# Mutating a minibinder against a pyridoxamine 5'-phosphate oxidase domain protein

The target is a pyridoxamine 5'-phosphate oxidase N-terminal domain-containing protein from Actinomycetota.

Target sequence: MIDDTVKQLAQQPNFAALSTLMPDGRPQTHVMWVDADDEHLIINTELHRQKARNVERDPRVTVTVIDRENPYHYAEVRGHVVEVVRGDEARAHIDQLSQKYFGQDYDPANIQTERVILRIQPDEVHVR

Starting binder sequence: RKYTKEEEDFLIDIARAIALSDDDLDPDERKAQEEFFAFLRSESGDNPALMKAYKIAQKNARQ

Predicted complex (target, then binder):
């Protein structure tokens, strides 16, 4: 069961920073669209991206979600990727994220390889 | 709106992490990053620490 505050923050169109581990152990940090269900944080990216290769090699990640409308309020979540979801589910999910953040379906011309979902199990949660 | 020193330091740390990272981004990820930069700019007002965070984050966006 994911922390209620983390879930609420991630289900709103808030900022999220995803940190993954490069081969040399240094972090790569990017701002991502974010989502959550009852069990996981959810990130959508493309299969060929460095961040997807990073989590395949070492599944440890940090996701930090910042409330866009109340910046006192943020969650730092240390966790690990437990599943990489491919296919129609991931393709449909980027449209859902695009609707949440941008107000319309994702432009398919922007897809280079394949959309994937990273399902992230929280290990440690620090909410402010 | 005022931020605590811890919140300011947190945003600066995020901006530094972004500036040290590569630009291997999807278009949605690039848009999300641009919105974060805009957020930092809009929140900076008279706050020097948040303006610093914005400038650090912008370094990654420049070519």
């Amino acid at each position: 069961m994911i922390d209620d505050t983390v879930k609420q923050l991630a289900q709103q169109p808030n900022f999220a920073a995803l940190s993954t581990l490069m081969p040399d152990g240094r972090p790569q940090t990017h701002v991502m669209w974010v989502d959550a269900d009852d069990e996981h944080l959810i990130i959508n990216t493309e299969l060929h991206r460095q961040k997807a290769r990073n989590v395949e090699r070492d599944p440890r990640v940090t996701v930090t979600v910042i409330d866009r409308e109340n910046p006192y309020h943020y969650a730092e979540v240390r966790g690990h990727v437990v599943e990489v979801v491919r296919g129609d589910e991931a393709r449909a999910h980027i449209d859902q994220l695009s609707q949440k953040y941008f107000g319309q379906d994702y432009d398919p011309a922007n897809i280079q390889t394949e959309r994937v979902i990273l399902r992230i199990q929280p290990d440690e949660v620090h909410v402010r | 709106r005022k931020y605590t020193k811890e919140e300011e330091d947190f945003l600066i740390d995020i901006a530094r992490a972004i500036a040290l990272s590569d630009d291997d981004l999807d278009p949605d990820e690039r848009k999300a990053q641009e919105e974060f930069f805009a957020f930092l700019r809009s929140e900076s007002g008279d706050n020097p620490a948040l303006m610093k965070a914005y400038k650090i984050a912008q370094k990654n966006a420049r070519q």

All structures and binding outcomes here are computed predictions, and none has been measured in an experiment.

## 1. Lys2Trp

Computed for Lys2Trp: essentially unaltered binding to the target. Position 2 lies in the binder's N-terminal loop, where neither lysine nor tryptophan keeps hold of the target. Contacts appear elsewhere, including a salt bridge from binder Glu6 to target Arg128, without net benefit. The starting design remains the running best.

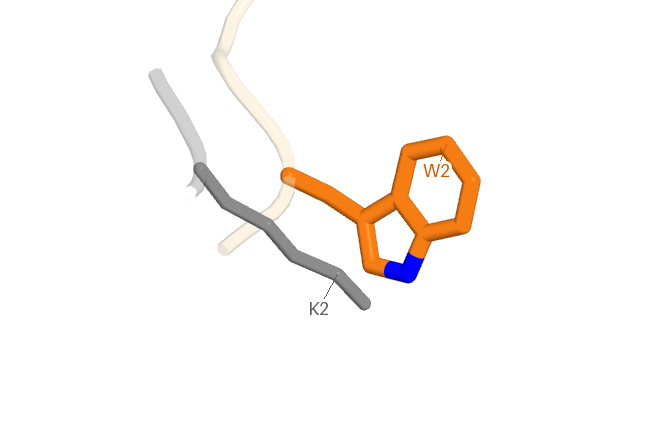
Lys2Trp, with the old side chain gray and the new one orange; target residues, blue in these close-ups, are too distant to appear here. Only one of the repeated predictions is pictured each time, with dashes for its possible hydrogen bonds; a bond that most other predictions lack is treated as absent in the text.

## 2. Lys2Glu

The predicted effect of Lys2Glu on binding, judged against the running best, is neutral. The charge is reversed, but glutamate finds no lasting partner either, so this side chain probably lies outside the interface. Lys2 stays.

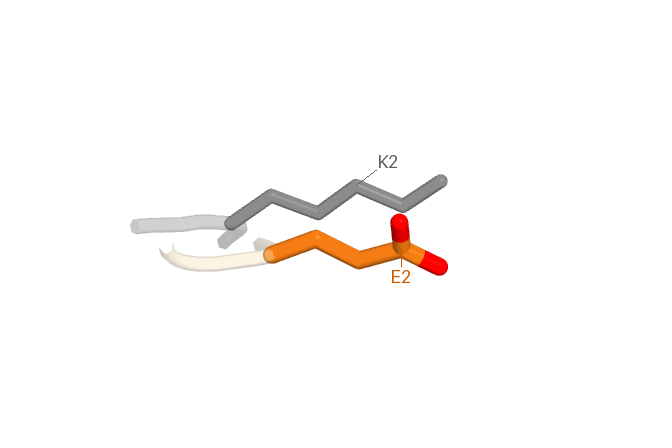
Lys2Glu, with no target residue near enough to draw.

## 3. Arg1Met + Asp28Glu

Swapping in Arg1Met + Asp28Glu is expected to make a stronger binder. At the N-terminus, Met1 gives up arginine's hydrogen bond to target Asn70 and makes no stable contact in return. In helix 2, Glu28 does what aspartate did: it lies against target Trp33 and Tyr106, hydrogen-bonds to that tyrosine and pairs with Arg115.

Packing shifts elsewhere, with binder Leu11, Ile18 and Phe36 now reaching target Pro71, Thr29 and Ile66, respectively. We cannot say which mutation deserves the credit, and both go into the running best.

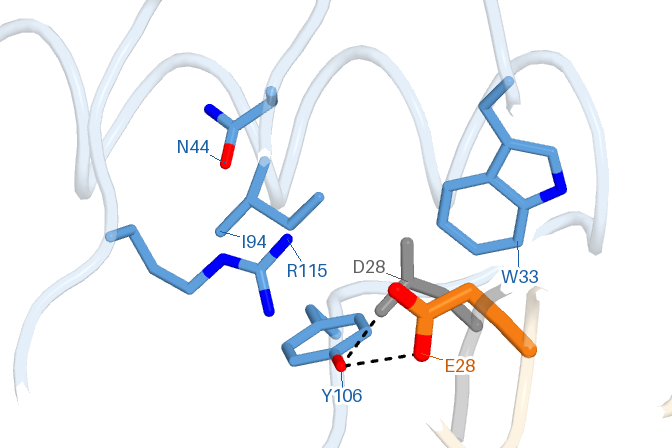
Asp28Glu among target Trp33, Asn44, Ile94, Tyr106 and Arg115.

## 4. Asp26Ser

For Asp26Ser, the computation gives tighter binding. In the loop before helix 2, binder Asp26 forms salt bridges with target Arg49 and Arg115, but it also sits close to the negative charge of target Glu46. Serine gives up those bridges and only grazes Arg49, while a distant bridge forms between binder Glu7 and target Arg128.

A plausible reading is that repulsion from Glu46, together with the cost of stripping water from a carboxylate, outweighs what the arginines offer. Ser26 is carried forward.

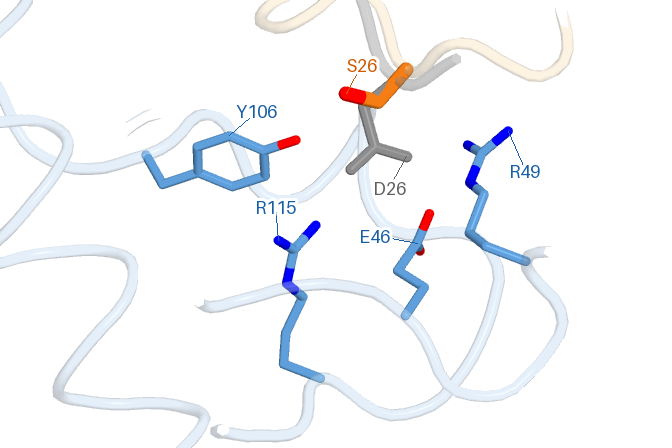
Asp26Ser with target Glu46, Arg49, Tyr106 and Arg115.

## 5. Phe39Trp

Judged against the running best, Phe39Trp has a neutral effect on predicted binding. Phe39, in helix 2, rests against target Phe15, Arg68 and Pro71. Tryptophan keeps these neighbours, reaches Ile66 and hydrogen-bonds to the Arg68 backbone.

However, binder Leu11 and Glu43 come away from target Pro71, and the bridge from binder Glu7 to target Arg128 opens. The larger ring seems to fit, with its gains perhaps offset by these losses. Phe39 stays.

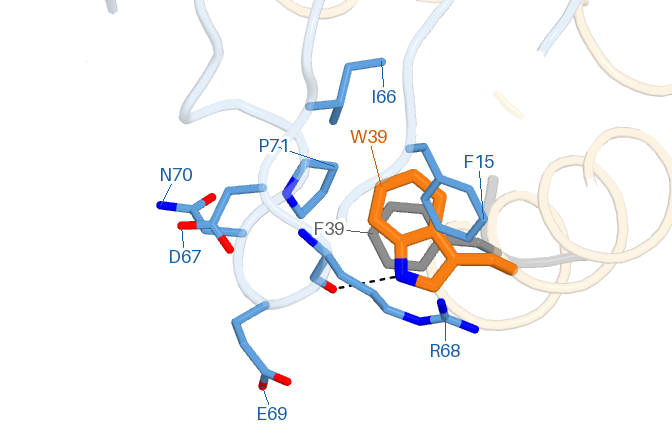
Phe39Trp beside target Phe15 and the stretch from Ile66 to Pro71.

## 6. Phe39Arg

Putting in Phe39Arg is predicted to leave a far weaker binder. The variant cannot be placed reliably on the target, so there are no new contacts to interpret. Most likely a flexible, charged side chain is a poor substitute for a ring against target Phe15 and Pro71, especially with the positive Arg68 alongside. The mutation is dropped.

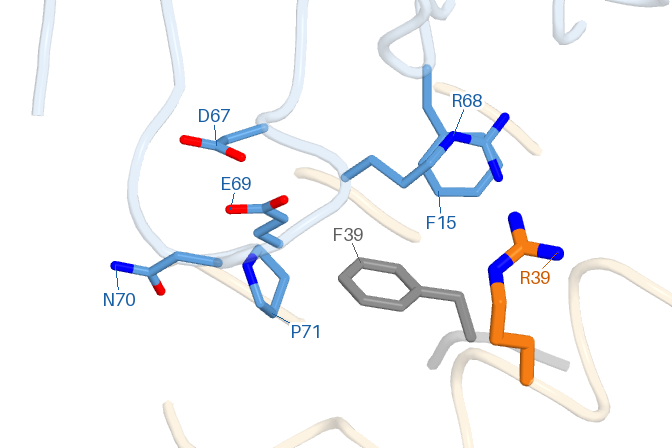
Phe39Arg, laid onto the earlier design's pose, with target Phe15 and Asp67 through Pro71.

## 7. Ile14Leu

Computed for Ile14Leu: tighter binding to the target. In helix 1, isoleucine touches target Thr64, and leucine keeps that contact while also reaching target Ala17. The side chains are the same size, so moving the branch farther from the backbone probably improves the fit against the target's strands.

The binder's N-terminus also settles, with Met1 lying against target Tyr72 and making a backbone hydrogen bond to it, and Tyr3 bonding to the backbone of target Pro71. Some contacts go, including the hydrogen bond from binder Asp22 to target Gln28. Leu14 joins the running best.

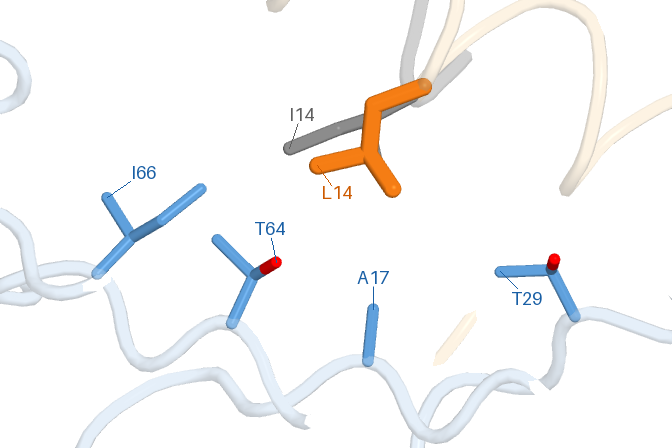
Ile14Leu facing target Ala17, Thr29, Thr64 and Ile66.

## 8. Ser21Gly + Phe39Trp

The modelled effect of Ser21Gly + Phe39Trp on binding is a large reduction. Ser21, in the loop after helix 1, nestles against target Gln28 and Thr29 and hydrogen-bonds to the Thr29 backbone. Glycine retains only the main-chain bond to target His30. Trp39 keeps the contacts of phenylalanine and again bonds to the backbone of target Arg68.

Since Phe39Trp was neutral earlier, suspicion falls on glycine, which removes a hydroxyl and may loosen the loop. That earlier comparison preceded Leu14, though, so the blame is uncertain. Neither mutation is kept.

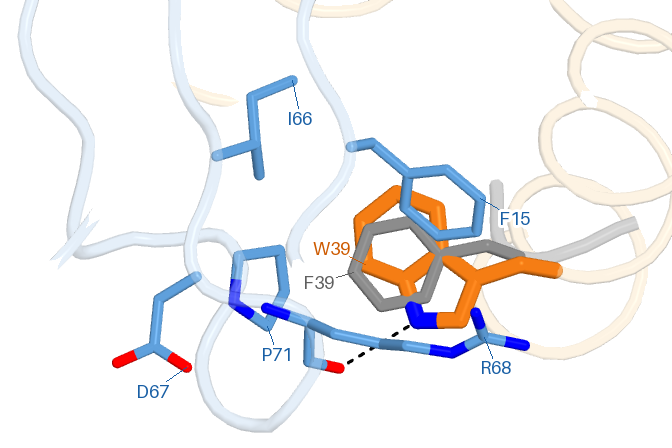
Phe39Trp in the double variant, with target Phe15, Ile66, Asp67, Arg68 and Pro71.

## 9. Ile18Gln

Swapping in Ile18Gln is expected to weaken binding severely. Ile18, in helix 1, covers target Thr29 and Val31, and the glutamine variant yields no trustworthy arrangement of the complex. Presumably an amide is ill suited to lying against valine, where it would shed water without finding a hydrogen-bond partner. Ile18 stays.

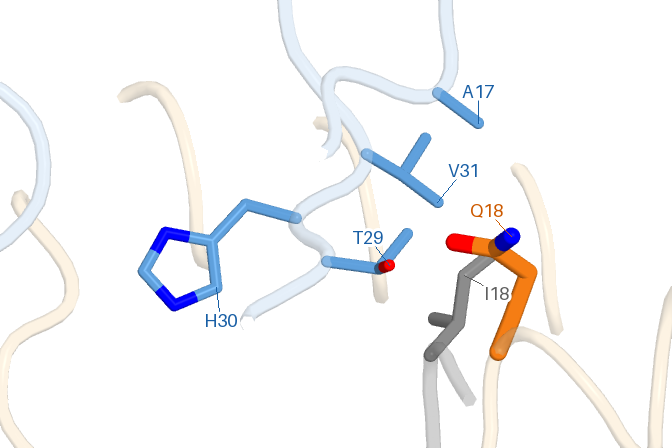
Ile18Gln near target Ala17, Thr29, His30 and Val31.

## 10. Phe39Met

For Phe39Met, computed binding is weaker. Methionine still touches target Arg68 and Pro71 but loses Phe15 and Ile66. Binder Phe36 also leaves target Phe15, which Ala32 and Glu35 now touch instead. Taken with the tryptophan and arginine variants, this suggests that the site favors a broad aromatic face and that hydrophobicity alone falls short. The running best keeps Phe39.

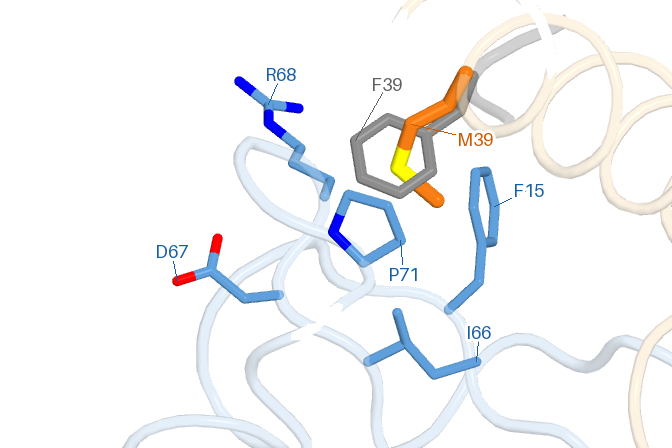
Phe39Met with target Phe15, Ile66, Asp67, Arg68 and Pro71.

## 11. Ser21Gly + Glu43Gln

Against the running best, Ser21Gly + Glu43Gln brings a reduction in predicted binding. Gln43, in helix 2, lies against target Pro71 just as glutamate does. Gly21 loses the serine's hydrogen bonds and merely brushes target Thr29 and His30, and binder Ile18 slips off Thr29, as it also does in variant 8.

Both variants with Gly21 fare poorly, which points to serine as a loop anchor, although the glycine is never tested alone. The pair is discarded.

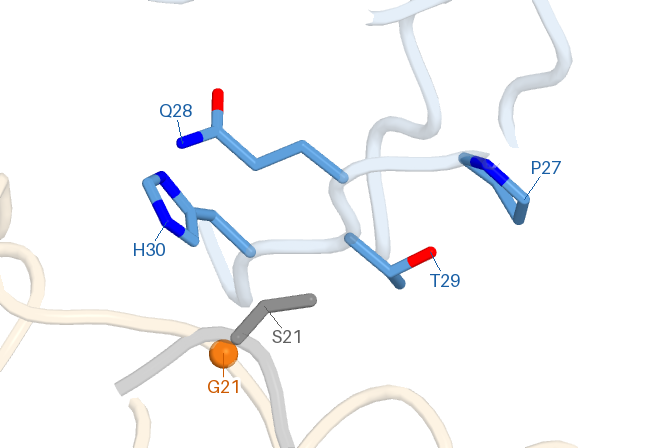
Ser21Gly alongside target Pro27, Gln28, Thr29 and His30.

## 12. Leu11Trp + Ala17Glu

Introducing Leu11Trp + Ala17Glu is predicted to leave about as good a binder. Both positions are in helix 1. Leu11 only skims target Ile66 and Tyr74, whereas tryptophan sits against Ile66 and Pro71. Binder Glu17 replaces alanine's packing against target Thr29 with a hydrogen bond.

Meanwhile binder Leu14 loses contact with target Thr64. The mutations may offset each other or may each matter little, and the running best is unchanged.

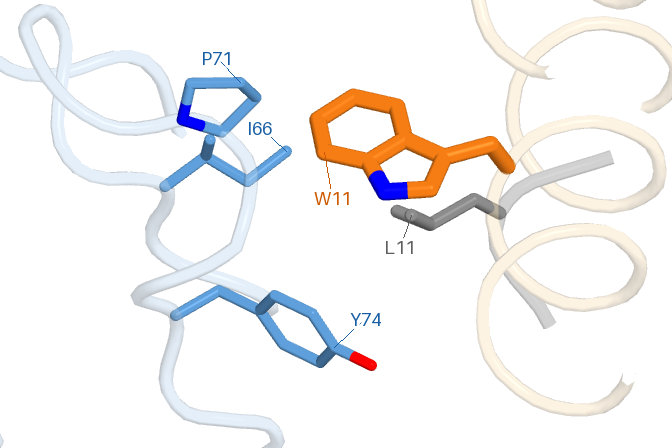
Leu11Trp with target Ile66, Pro71 and Tyr74.

## 13. Asn47Met

Computed for Asn47Met: weaker binding to the target. Asn47, in the loop between helices 2 and 3, hydrogen-bonds to target Tyr72, while methionine finds no stable contact. Binder Tyr3 also loses its bond to target Pro71, and Glu7 its bridge to target Arg128. The short amide probably helps secure this edge of the interface, and it is retained.

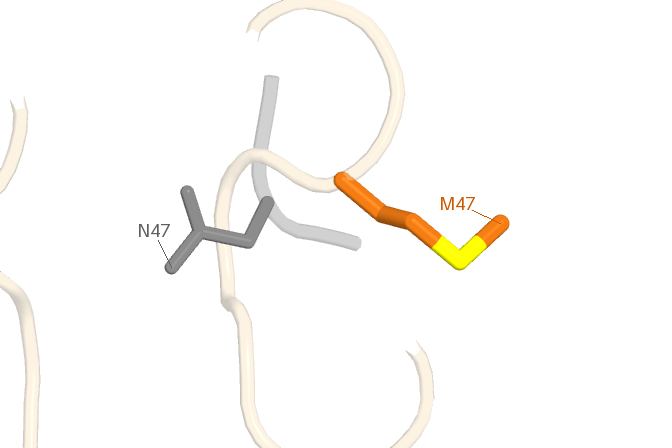
Asn47Met, with the old binder laid onto the new pose and no target residue close enough to show.

## 14. Ile18Trp

The predicted effect of Ile18Trp on binding is a large reduction. As with glutamine, the complex is too uncertain to show what replaces isoleucine's packing against target Thr29 and Val31. Tryptophan is hydrophobic but much bulkier, so the site appears to be selective for size as well as polarity. Ile18 stays.

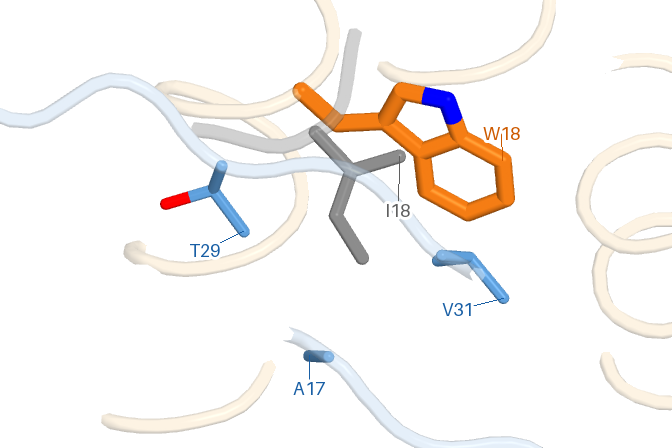
Ile18Trp near target Ala17, Thr29 and Val31.

## 15. Met1Phe

Swapping in Met1Phe is expected to give a far weaker binder. In the running best, Met1 lies against target Tyr72 and bonds to it through the backbone, but phenylalanine holds no contact. Binder Tyr3 loses its bond to target Pro71, and backbone bonding to target His30 shifts from binder Ser21 and Asp23 to Asp22.

The rigid ring may unseat the terminus. These contacts hardly explain so large a loss, however, since Met1 itself was unengaged in variant 3. Met1 is kept.

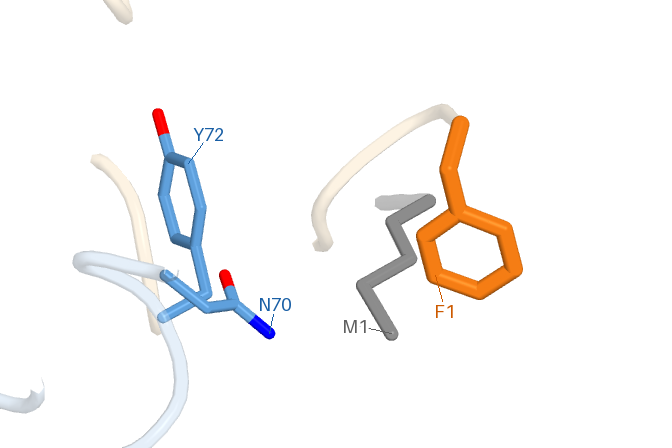
Met1Phe with target Asn70 and Tyr72.

## 16. Asp24Leu

For Asp24Leu, the computation gives weaker binding. Asp24, in the loop between helices 1 and 2, lies against target Arg49, forms a salt bridge with it and hydrogen-bonds to the Gln50 backbone. Leucine manages only a backbone bond to Arg49, and binder Met1 also lets go of target Tyr72. This polar spot seems to suit a carboxylate, which here, unlike at position 26, has no apparent like-charge conflict. Asp24 stays.

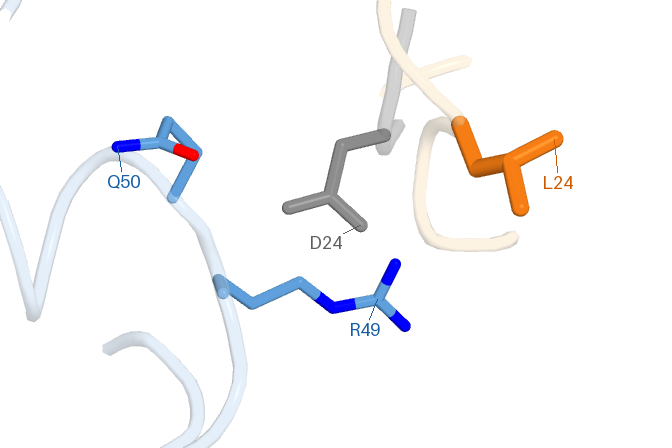
Asp24Leu beside target Arg49 and Gln50.

## The final design and what the target wants

The overall best is variant 7, which carries Arg1Met + Ile14Leu + Asp26Ser + Asp28Glu. It is predicted to bind far better than the starting design, and its interface is modelled with confidence.

Final binder sequence: MKYTKEEEDFLIDLARAIALSDDDLSPEERKAQEEFFAFLRSESGDNPALMKAYKIAQKNARQ

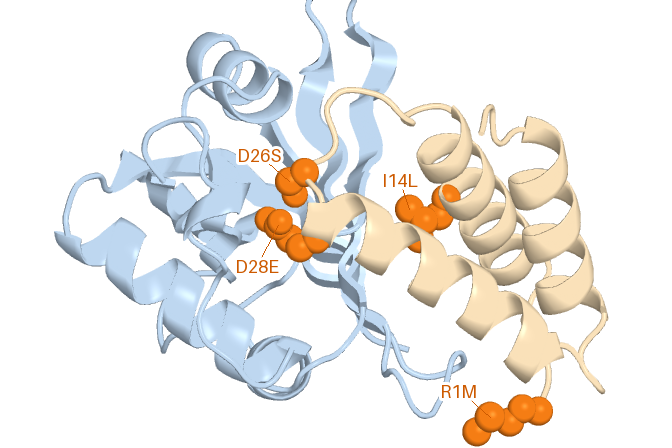
The final complex, with the target pale blue, the binder pale orange and the side chains that differ from the start as orange spheres.

The predictions favor closely fitted aliphatic side chains against the target's strands: leucine at binder position 14, over target Ala17 and Thr64, and isoleucine at 18, over Thr29 and Val31. At 39 they favor an aromatic ring, phenylalanine or tryptophan, against target Phe15, Ile66, Arg68 and Pro71. Binder Phe10 and Phe36 extend this packing, though neither is varied here.

Around that core, the models favor short polar side chains with specific partners: binder Ser21 with the backbone of target Thr29, Asp24 with target Arg49, and Asn47 with target Tyr72. Near target Glu46, neutral serine is preferred to aspartate at binder position 26. Binder Met1, on target Tyr72, and Glu28, on target Trp33 and Tyr106, are supported as an improvement only as a pair, while position 2 tolerates very different side chains.

The changes to avoid, on these predictions, are a polar or oversized residue at 18, loss of the ring at 39, phenylalanine at 1, hydrophobic replacements at 24 and 47, and probably glycine at 21.